The target is a LuxR C-terminal-related transcriptional regulator from Streptomyces, possibly a single domain of it.

Target sequence: MSRPGGRLTAHQLDLLRRFAAGETIQQIAVRDRVAASNVGKTAARLRARLGAKSLPHAVDIGHRLGLLGDER

Starting nanobody, numbered sequentially along the chain: QVQLQESGGGLVQAGGSLRLSCTASGRTDDIDTEGWFRQAPGKEREFVATVFIRNGDTDYADSVKGRFTISRDNAKNTVYLQMNSLKPEDTAVYYCAAFSLRDPYGGEAYIYWGQGTQVTVSS

This is the structural model for those sequences.
Amino acid sequence: MSRPGGRLTAHQLDLLRRFAAGETIQQIAVRDRVAASNVGKTAARLRARLGAKSLPHAVDIGHRLGLLGDER
Amino acid sequence: QVQLQESGGGLVQAGGSLRLSCTASGRTDDIDTEGWFRQAPGKEREFVATVFIRNGDTDYADSVKGRFTISRDNAKNTVYLQMNSLKPEDTAVYYCAAFSLRDPYGGEAYIYWGQGTQVTVSS
């Protein structure tokens, strides 16, 4: 259990794609009518699943593995 | 559901070659993408190479283009990374990764990471 990975929920994938499109935690929180801290917690779990230490790093990993919906 | 096991790491002199293997077991029919990432001490895990299983497309980090080749043996459920012209800056733990997306509407997806294999390139 020491390695990252696991299930990525539809919400986590959606969030990753929105970050890739340039949305911020605050913008997502306002648009989805949820607390920014909740978006931040979901982003942290997404980063942990991807083994990323920052959101830009998570977006790059997502792009490289084909998680962003732009199929190759 | 999927287990990834890397092998082939070791110590090699600069200019040398090494071939990493990553064997997938379990529900391997669901894998859409496989790849290699690496992490040097104190650094972020960085992309090295991917292969997209459906169409065979590959992608490489700029730092390894022309030196590294990713390939797959479908019969063995194994992806390889052939590393040529190795440099000391290639020294890192190399991780195999796999991604599975079952539902285009984002219903279920999985990312898998191996435990890593150390590659050390001495000058």
């Amino acid at each position: 259990m020491s390695r990252p990975g696991g299930r990525l929920t539809a919400h986590q994938l959606d969030l990753l794609r929105r970050f890739a499109a340039g949305e911020t935690i605050q913008q997502i929180a306002v648009r989805d009518r949820v607390a920014a801290s909740n978006v931040g917690k979901t982003a942290a779990r997404l980063r942990a699943r991807l083994g990323a230490k920052s959101l830009p790093h998570a977006v790059d990993i997502g792009h490289r593995l084909g998680l962003l919906g732009d199929e190759r | 559901q999927v287990q990834l096991q890397e092998s082939g790491g070791g110590l090699v002199q600069a200019g040398g070659s090494l071939r990493l293997s990553c064997t997938a077991s379990g529900r391997t029919d669901d894998i859409d993408t496989e790849g290699w990432f690496r992490q040097a001490p104190g650094k972020e895990r960085e992309f090295v190479a991917t292969v997209f299983i459906r169409n065979g497309d590959t992608d490489y980090a700029d730092s390894v283009k022309g030196r590294f080749t990713i390939s797959r043996d479908n019969a063995k459920n194994t992806v390889y990374l052939q590393m040529n012209s190795l440099k000391p800056e290639d020294t890192a733990v190399y991780y195999c990764a796999a991604f599975s997306l079952r539902d285009p509407y984002g219903g279920e997806a999985y990312i898998y990471w191996g435990q890593g294999t150390q590659v050390t390139v001495s000058s």

All structures and binding outcomes here are computed predictions, not measurements.

The first trial puts Glu108→Asp in the binder's CDR3, and affinity is predicted to be essentially unchanged. Glu108 has no stable contact, while the shorter Asp forms a salt bridge with target Arg7 and a hydrogen bond to the backbone of target Ala10. These contacts bring no evident benefit, so the starting design remains the running best.

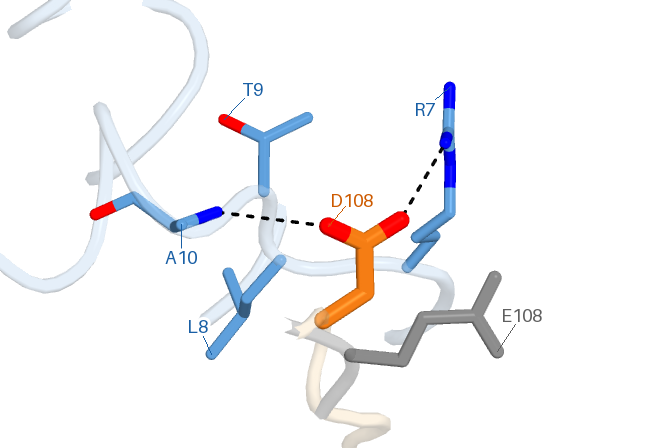
Glu108→Asp near target Arg7 and Ala10, with the old side chain in gray, the new one in orange and target residues in blue. Here and below, any dashes link polar atoms that lie close in one sampled model; the text follows the consensus of the predictions, so the two can differ.

According to the structural model, Thr50→Phe + Phe52→Leu in CDR2, together with Leu101→Phe + Glu108→Lys in CDR3, greatly decreases binding. In the running best, Phe52 lies against target Leu65, Gly66 and Arg72, Thr50 and Leu101 only graze the target, and Glu108 is free. The variant cannot be placed reliably on the target, so its contacts offer no explanation. It is dropped.

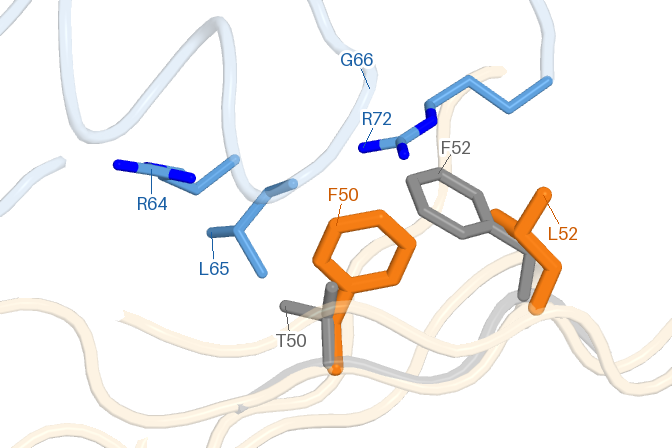
Thr50→Phe and Phe52→Leu, overlaid on the earlier design's pose, near target Arg64, Leu65, Gly66 and Arg72.

The Thr33→Asn + Leu101→Ile variant is predicted to be much less able to bind. In CDR1, Asn33 reproduces the threonine's contact and backbone hydrogen bond with target Leu65, while Ile101 gives up a faint touch on target Leu13 and Arg17. Elsewhere, binder Ile111 leaves target Gly5, and framework Trp113 loses its hydrogen bond to the backbone of target Arg49. These distant losses may matter more than the local changes. Neither mutation is kept.

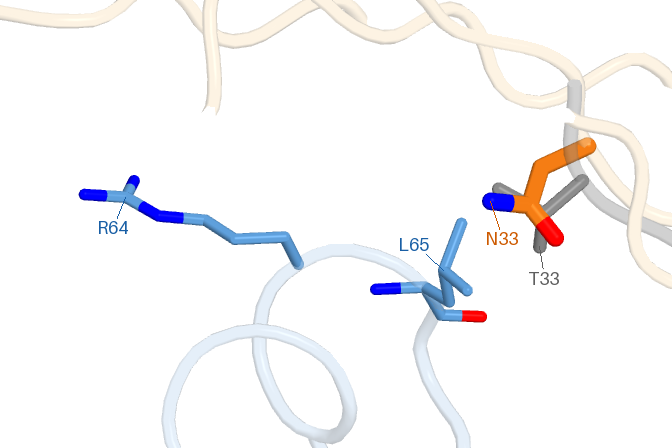
Thr33→Asn beside target Arg64 and Leu65.

Once Phe52→Tyr + Ala109→Val is in the sequence, expected affinity is far lower. Tyr adds a hydroxyl to the ring that meets target Leu65, Gly66 and Arg72. Val adds a branched side chain where CDR3 makes a backbone hydrogen bond with target Leu8. No dependable binding mode emerges, so the cause stays open and the pair is discarded.

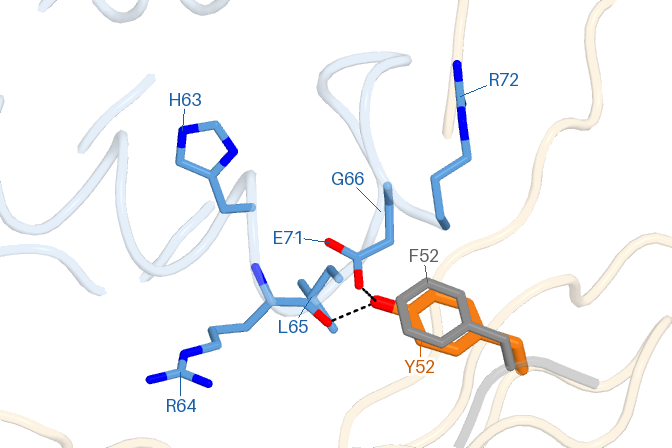
Phe52→Tyr among target Arg64, Leu65, Gly66 and Arg72.

In the model, Phe52→Met + Glu108→Asp decreases binding. Asp108 again engages target Arg7 and Ala10, but Met52 reaches only target Arg72, giving up Leu65 and Gly66. Since Glu108→Asp is neutral by itself, Met52 is the likely cause: a flexible chain seems a poor substitute for the broad phenyl ring. The running best stands.

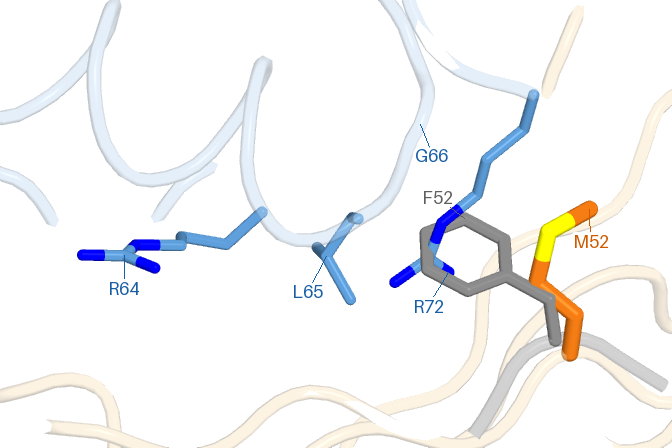
Phe52→Met near target Leu65, Gly66 and Arg72.

The CDR3 variant Gly107→Trp + Tyr110→Leu is predicted to bind less well. Gly107 sits at the edge of the interface, and even the large Trp only brushes target Thr9, Ala10 and Leu13. Leu110 rests against target Arg7, as Tyr did. Binder Trp113, however, loses its hold on target Arg49 and Leu50, so the added bulk apparently buys little while an existing anchor slips. Both mutations are set aside.

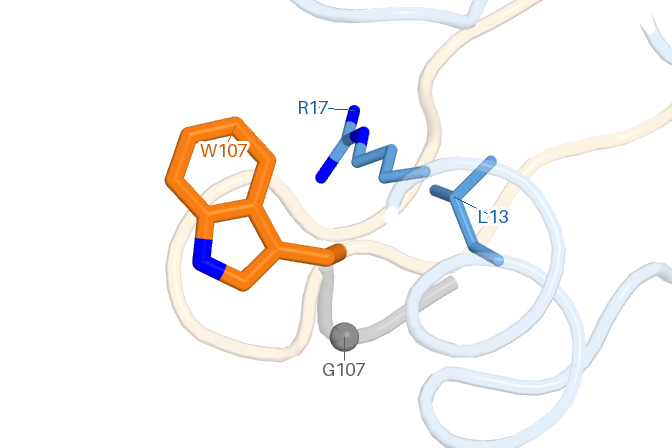
Gly107→Trp near target Leu13 and Arg17.

With Phe52→Pro + Leu101→Tyr, predicted affinity falls sharply. Pro52 holds none of the ring's contacts, and Tyr101 only skims target Leu67. Binder Thr33 loses its hydrogen bond to target Leu65, and binder Ile111 shifts from that leucine to Leu67. A loosened grip around target Leu65 plausibly explains the drop, and the variant is abandoned.

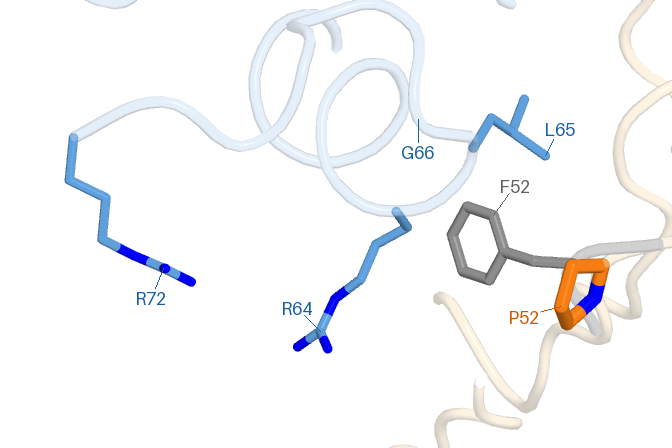
Phe52→Pro near target Leu65, Gly66 and Arg72.

The model indicates that Asp59→Tyr + Ala109→Trp leaves binding about the same. In CDR2, Tyr59 trades salt bridges with target Arg64 and Arg72 for a hydrogen bond to the Arg72 backbone. Trp109 keeps the backbone bond with target Leu8 and reaches Leu13, while binder Trp113 picks up target Ile61. Added hydrophobic contact may offset the lost charge pairing. The starting design stays in place.

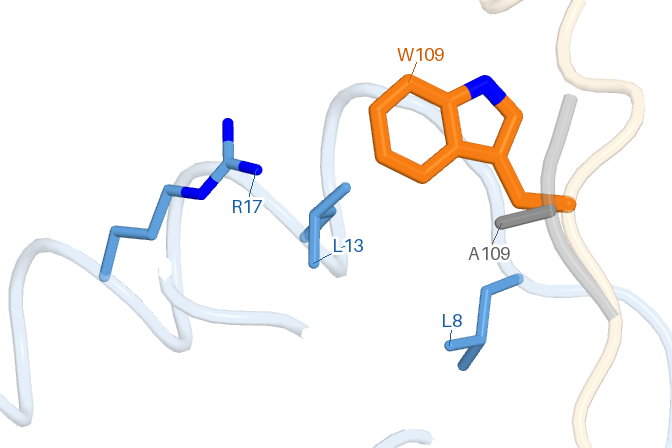
Ala109→Trp beside target Leu8, Leu13 and Arg17.

The Asp32→Arg variant, altered in CDR1, is predicted to be better able to bind. Neither side chain makes a lasting contact here. Elsewhere, binder Asn55 settles against target Arg72, binder Ala97 meets target Leu65, and binder Ile111 moves from Leu65 to Leu67. The contacts do not directly explain the gain, though a positive charge may suit the nearby target Glu71. This becomes the running best.

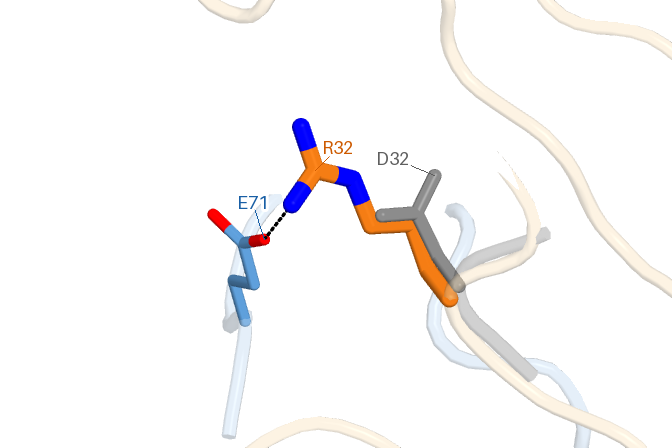
Asp32→Arg and target Glu71.

Once Phe99→Val + Tyr110→Asp is added in CDR3, predicted affinity is higher. Phe99 touches target Leu67, whereas the compact Val fits against both Leu65 and Leu67. Asp110 stays against target Arg7 and adds a salt bridge that Tyr cannot make. Binder Glu108 also gains target Thr9, while binder Ala97 leaves target Leu65. Either the hydrophobic fit or the charge pair could be responsible, and both mutations are carried forward.

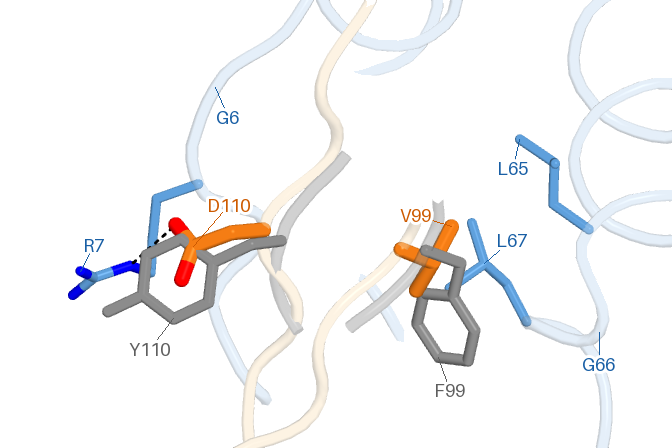
Phe99→Val and Tyr110→Asp with target Arg7, Leu65 and Leu67.

According to the model, Ala97→Thr + Tyr105→Leu + Asp110→Asn + Ile111→Pro, all in CDR3, greatly decreases binding. Positions 97 and 105 make little or no contact either way. Neutral Asn110 loses the salt bridge with target Arg7. Pro111, which has no backbone NH, loses the hydrogen bond with target Gly6 and keeps only Leu8 of the isoleucine's partners Leu8, Leu50 and Leu67. Binder Trp113 also lets go of target Arg49, Leu50 and Ile61. This end of the loop appears to come loose, and nothing is retained.

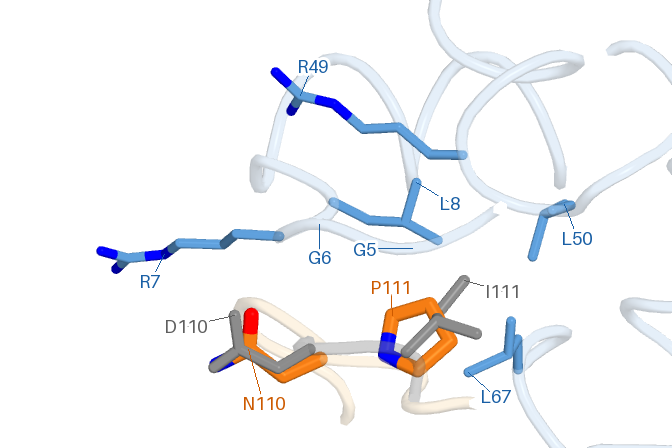
Asp110→Asn and Ile111→Pro near target Gly6, Arg7, Leu8, Leu50 and Leu67.

The Val99→Met + Ala109→Glu variant is expected to bind more weakly. Met99 keeps target Leu67 but loses Leu65. Glu109 retains the backbone bond with target Leu8 and extends to Leu13 and Leu67, placing a charge among hydrophobic side chains, which is probably unfavorable. Despite some new contacts elsewhere, binder Phe52 loses target Gly66 and binder Trp113 loses its bond to target Arg49. The running best is unchanged.

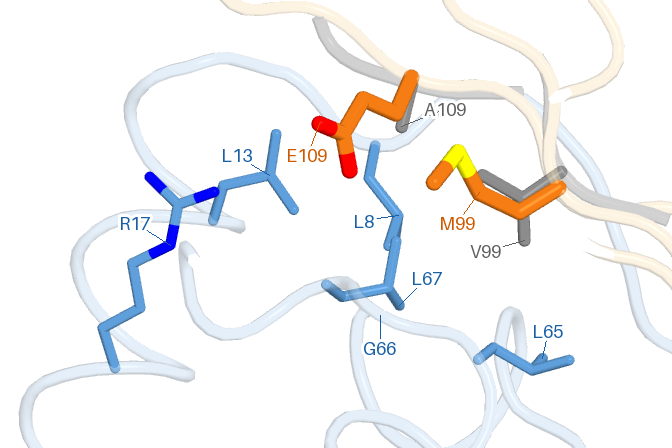
Val99→Met and Ala109→Glu near target Leu13, Leu65 and Leu67.

With Thr50→Ala + Phe52→Ile + Ala109→Pro + Asp110→Gln in place, computed affinity is much lower. Ala50 remains marginal, and Ile52 keeps target Arg72 but not Gly66. Pro109 nestles against target Leu8, Leu13 and Leu67, while Gln110 swaps the salt bridge with target Arg7 for a bond to its backbone. Binder Asp59 and Glu108 gain contacts, but Ile111 loses target Leu67 and Trp113 loses target Arg49 and Leu50. The gains seem unable to replace these anchors, and the set is dropped.

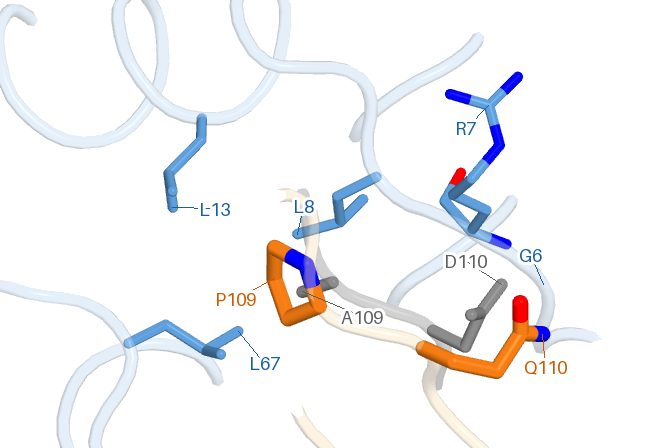
Ala109→Pro and Asp110→Gln with target Gly6, Arg7, Leu8, Leu13 and Leu67.

The model predicts that Asp30→Ser + Asp57→Ser + Arg102→Ala + Ala109→Leu increases binding. The serines, in CDR1 and CDR2, make little or no contact, like the aspartates before them. In CDR3, Arg102 has no stable partner, but Ala102 sits against target Arg7, perhaps because like charges no longer repel. Leu109 keeps the backbone bond with target Leu8 and adds hydrophobic contact with Leu13. Binder Phe52 regains target Leu65 and binder Asp59 pairs with target Arg64, though binder Ile111 leaves target Leu50. The credit cannot be divided, and all four mutations enter the running best.

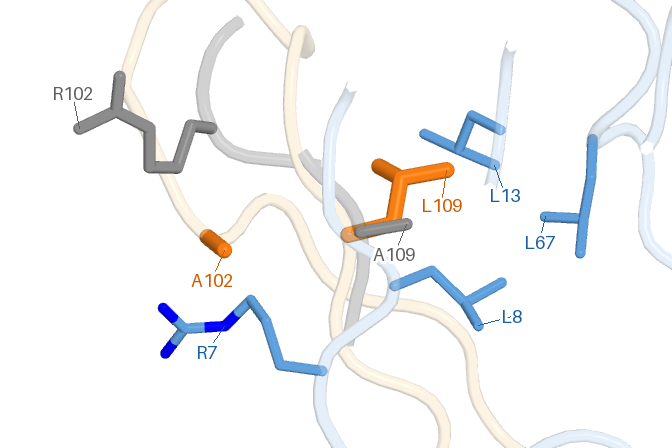
Arg102→Ala and Ala109→Leu near target Arg7, Leu8 and Leu13.

The Arg32→Tyr + Arg54→Asn + Ser57→Gly + Leu109→Gly variant is predicted to be less able to bind. In the running best, Arg32 forms a salt bridge with target Glu71, which Tyr exchanges for contact with target Gly66. In CDR2, Asn54 and Gly57 lose light touches on the target's tail. Gly109 preserves the backbone bond but has no side chain to reach target Leu13. Losing the charge pair and the hydrophobic contact may both contribute, and the variant is not adopted.

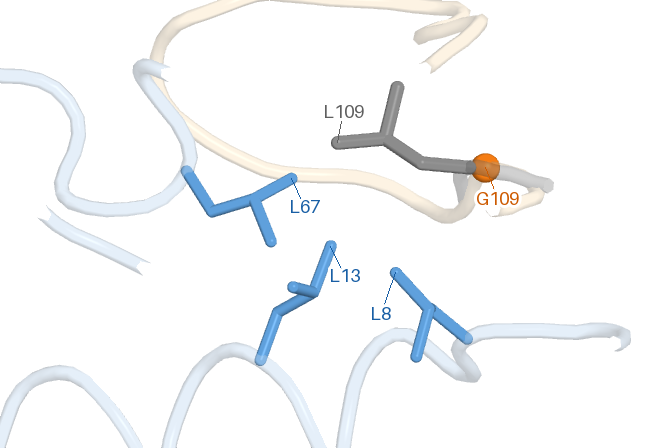
Leu109→Gly near target Leu8, Leu13 and Leu67.

Once Asn55→Ser + Gly107→Pro is in the sequence, modelled affinity is about the same. In CDR2, Ser55 makes the same hydrogen bond to the backbone of target Arg72 as Asn. Pro107 comes to rest on target Ala10 while binder Glu108 leaves it, which looks like an even trade. The running best stays.

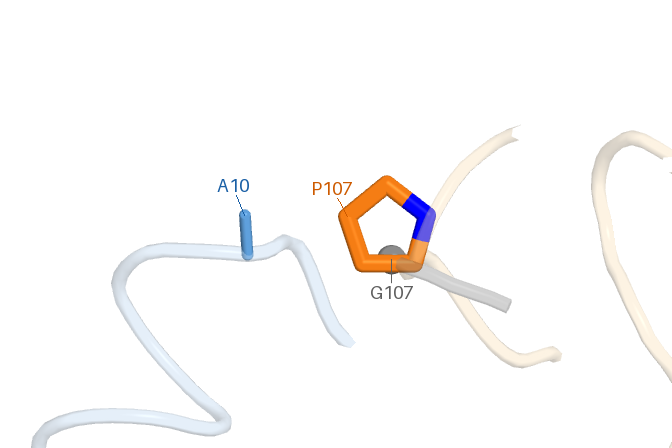
Gly107→Pro beside target Ala10.

According to the model, Asp29→Ser + Ser30→Gly + Phe52→Gly + Asp110→Tyr decreases binding. CDR1 positions 29 and 30 stay clear of the target. Gly52 forfeits the ring's contacts with target Leu65, Gly66 and Arg72, and Tyr110 touches target Arg7 without a salt bridge. Binder Thr33 also loses its bond to target Leu65, and binder Ala102 leaves target Arg7. Both regions seem weakened, and the mutations are discarded.

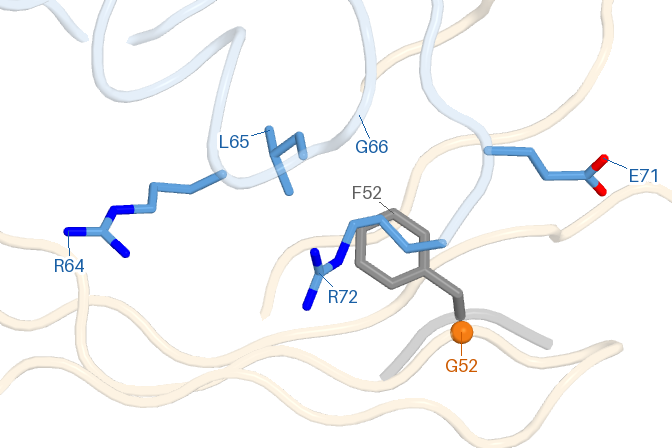
Phe52→Gly near target Leu65, Gly66 and Arg72.

The overall best design carries Asp30→Ser + Asp32→Arg + Asp57→Ser + Phe99→Val + Arg102→Ala + Ala109→Leu + Tyr110→Asp. It is predicted to bind far better than the starting nanobody, with a confidently modelled interface.

Final sequence: QVQLQESGGGLVQAGGSLRLSCTASGRTDSIRTEGWFRQAPGKEREFVATVFIRNGSTDYADSVKGRFTISRDNAKNTVYLQMNSLKPEDTAVYYCAAVSLADPYGGELDIYWGQGTQVTVSS

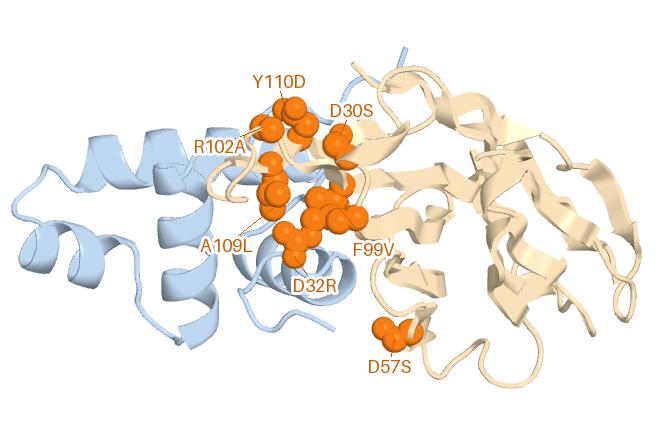
The final complex, with the target in pale blue, the binder in pale orange and side chains that differ from the start as orange spheres.

The predictions favor a binder whose CDR3 runs along the target's N-terminal loop, with backbone hydrogen bonds from binder positions 109 and 111 to target Leu8 and Gly6. Hydrophobic side chains suit the nearby leucines: Val99 for target Leu65 and Leu67, Leu109 for Leu13, and Ile111 for Leu8 and Leu67. Reaching Leu13 is not sufficient, since Trp, Glu and Pro at 109 also do so in variants that fail to improve. Around target Arg7, the favored combination is acidic Asp110 and Glu108 with a small, uncharged residue at 102.

Toward the target's C-terminus, the predictions favor Phe52 against Leu65, Gly66 and Arg72, supported by Thr33 and a small hydrogen-bonding residue at 55. Binder Arg32 pairs with target Glu71 and is the only improvement shown in isolation, while binder Asp59 pairs with target Arg64. Framework residues Phe37, Glu44, Arg45 and Phe47 cover the target helix from His57 to Leu65, though none is varied here.

The predictions argue against replacing Phe52, removing the charge of Asp110, putting proline at 111, or disturbing the hydrogen bond from binder Trp113 to the backbone of target Arg49. Every variant that does any of these is predicted to bind worse, although each carries several mutations.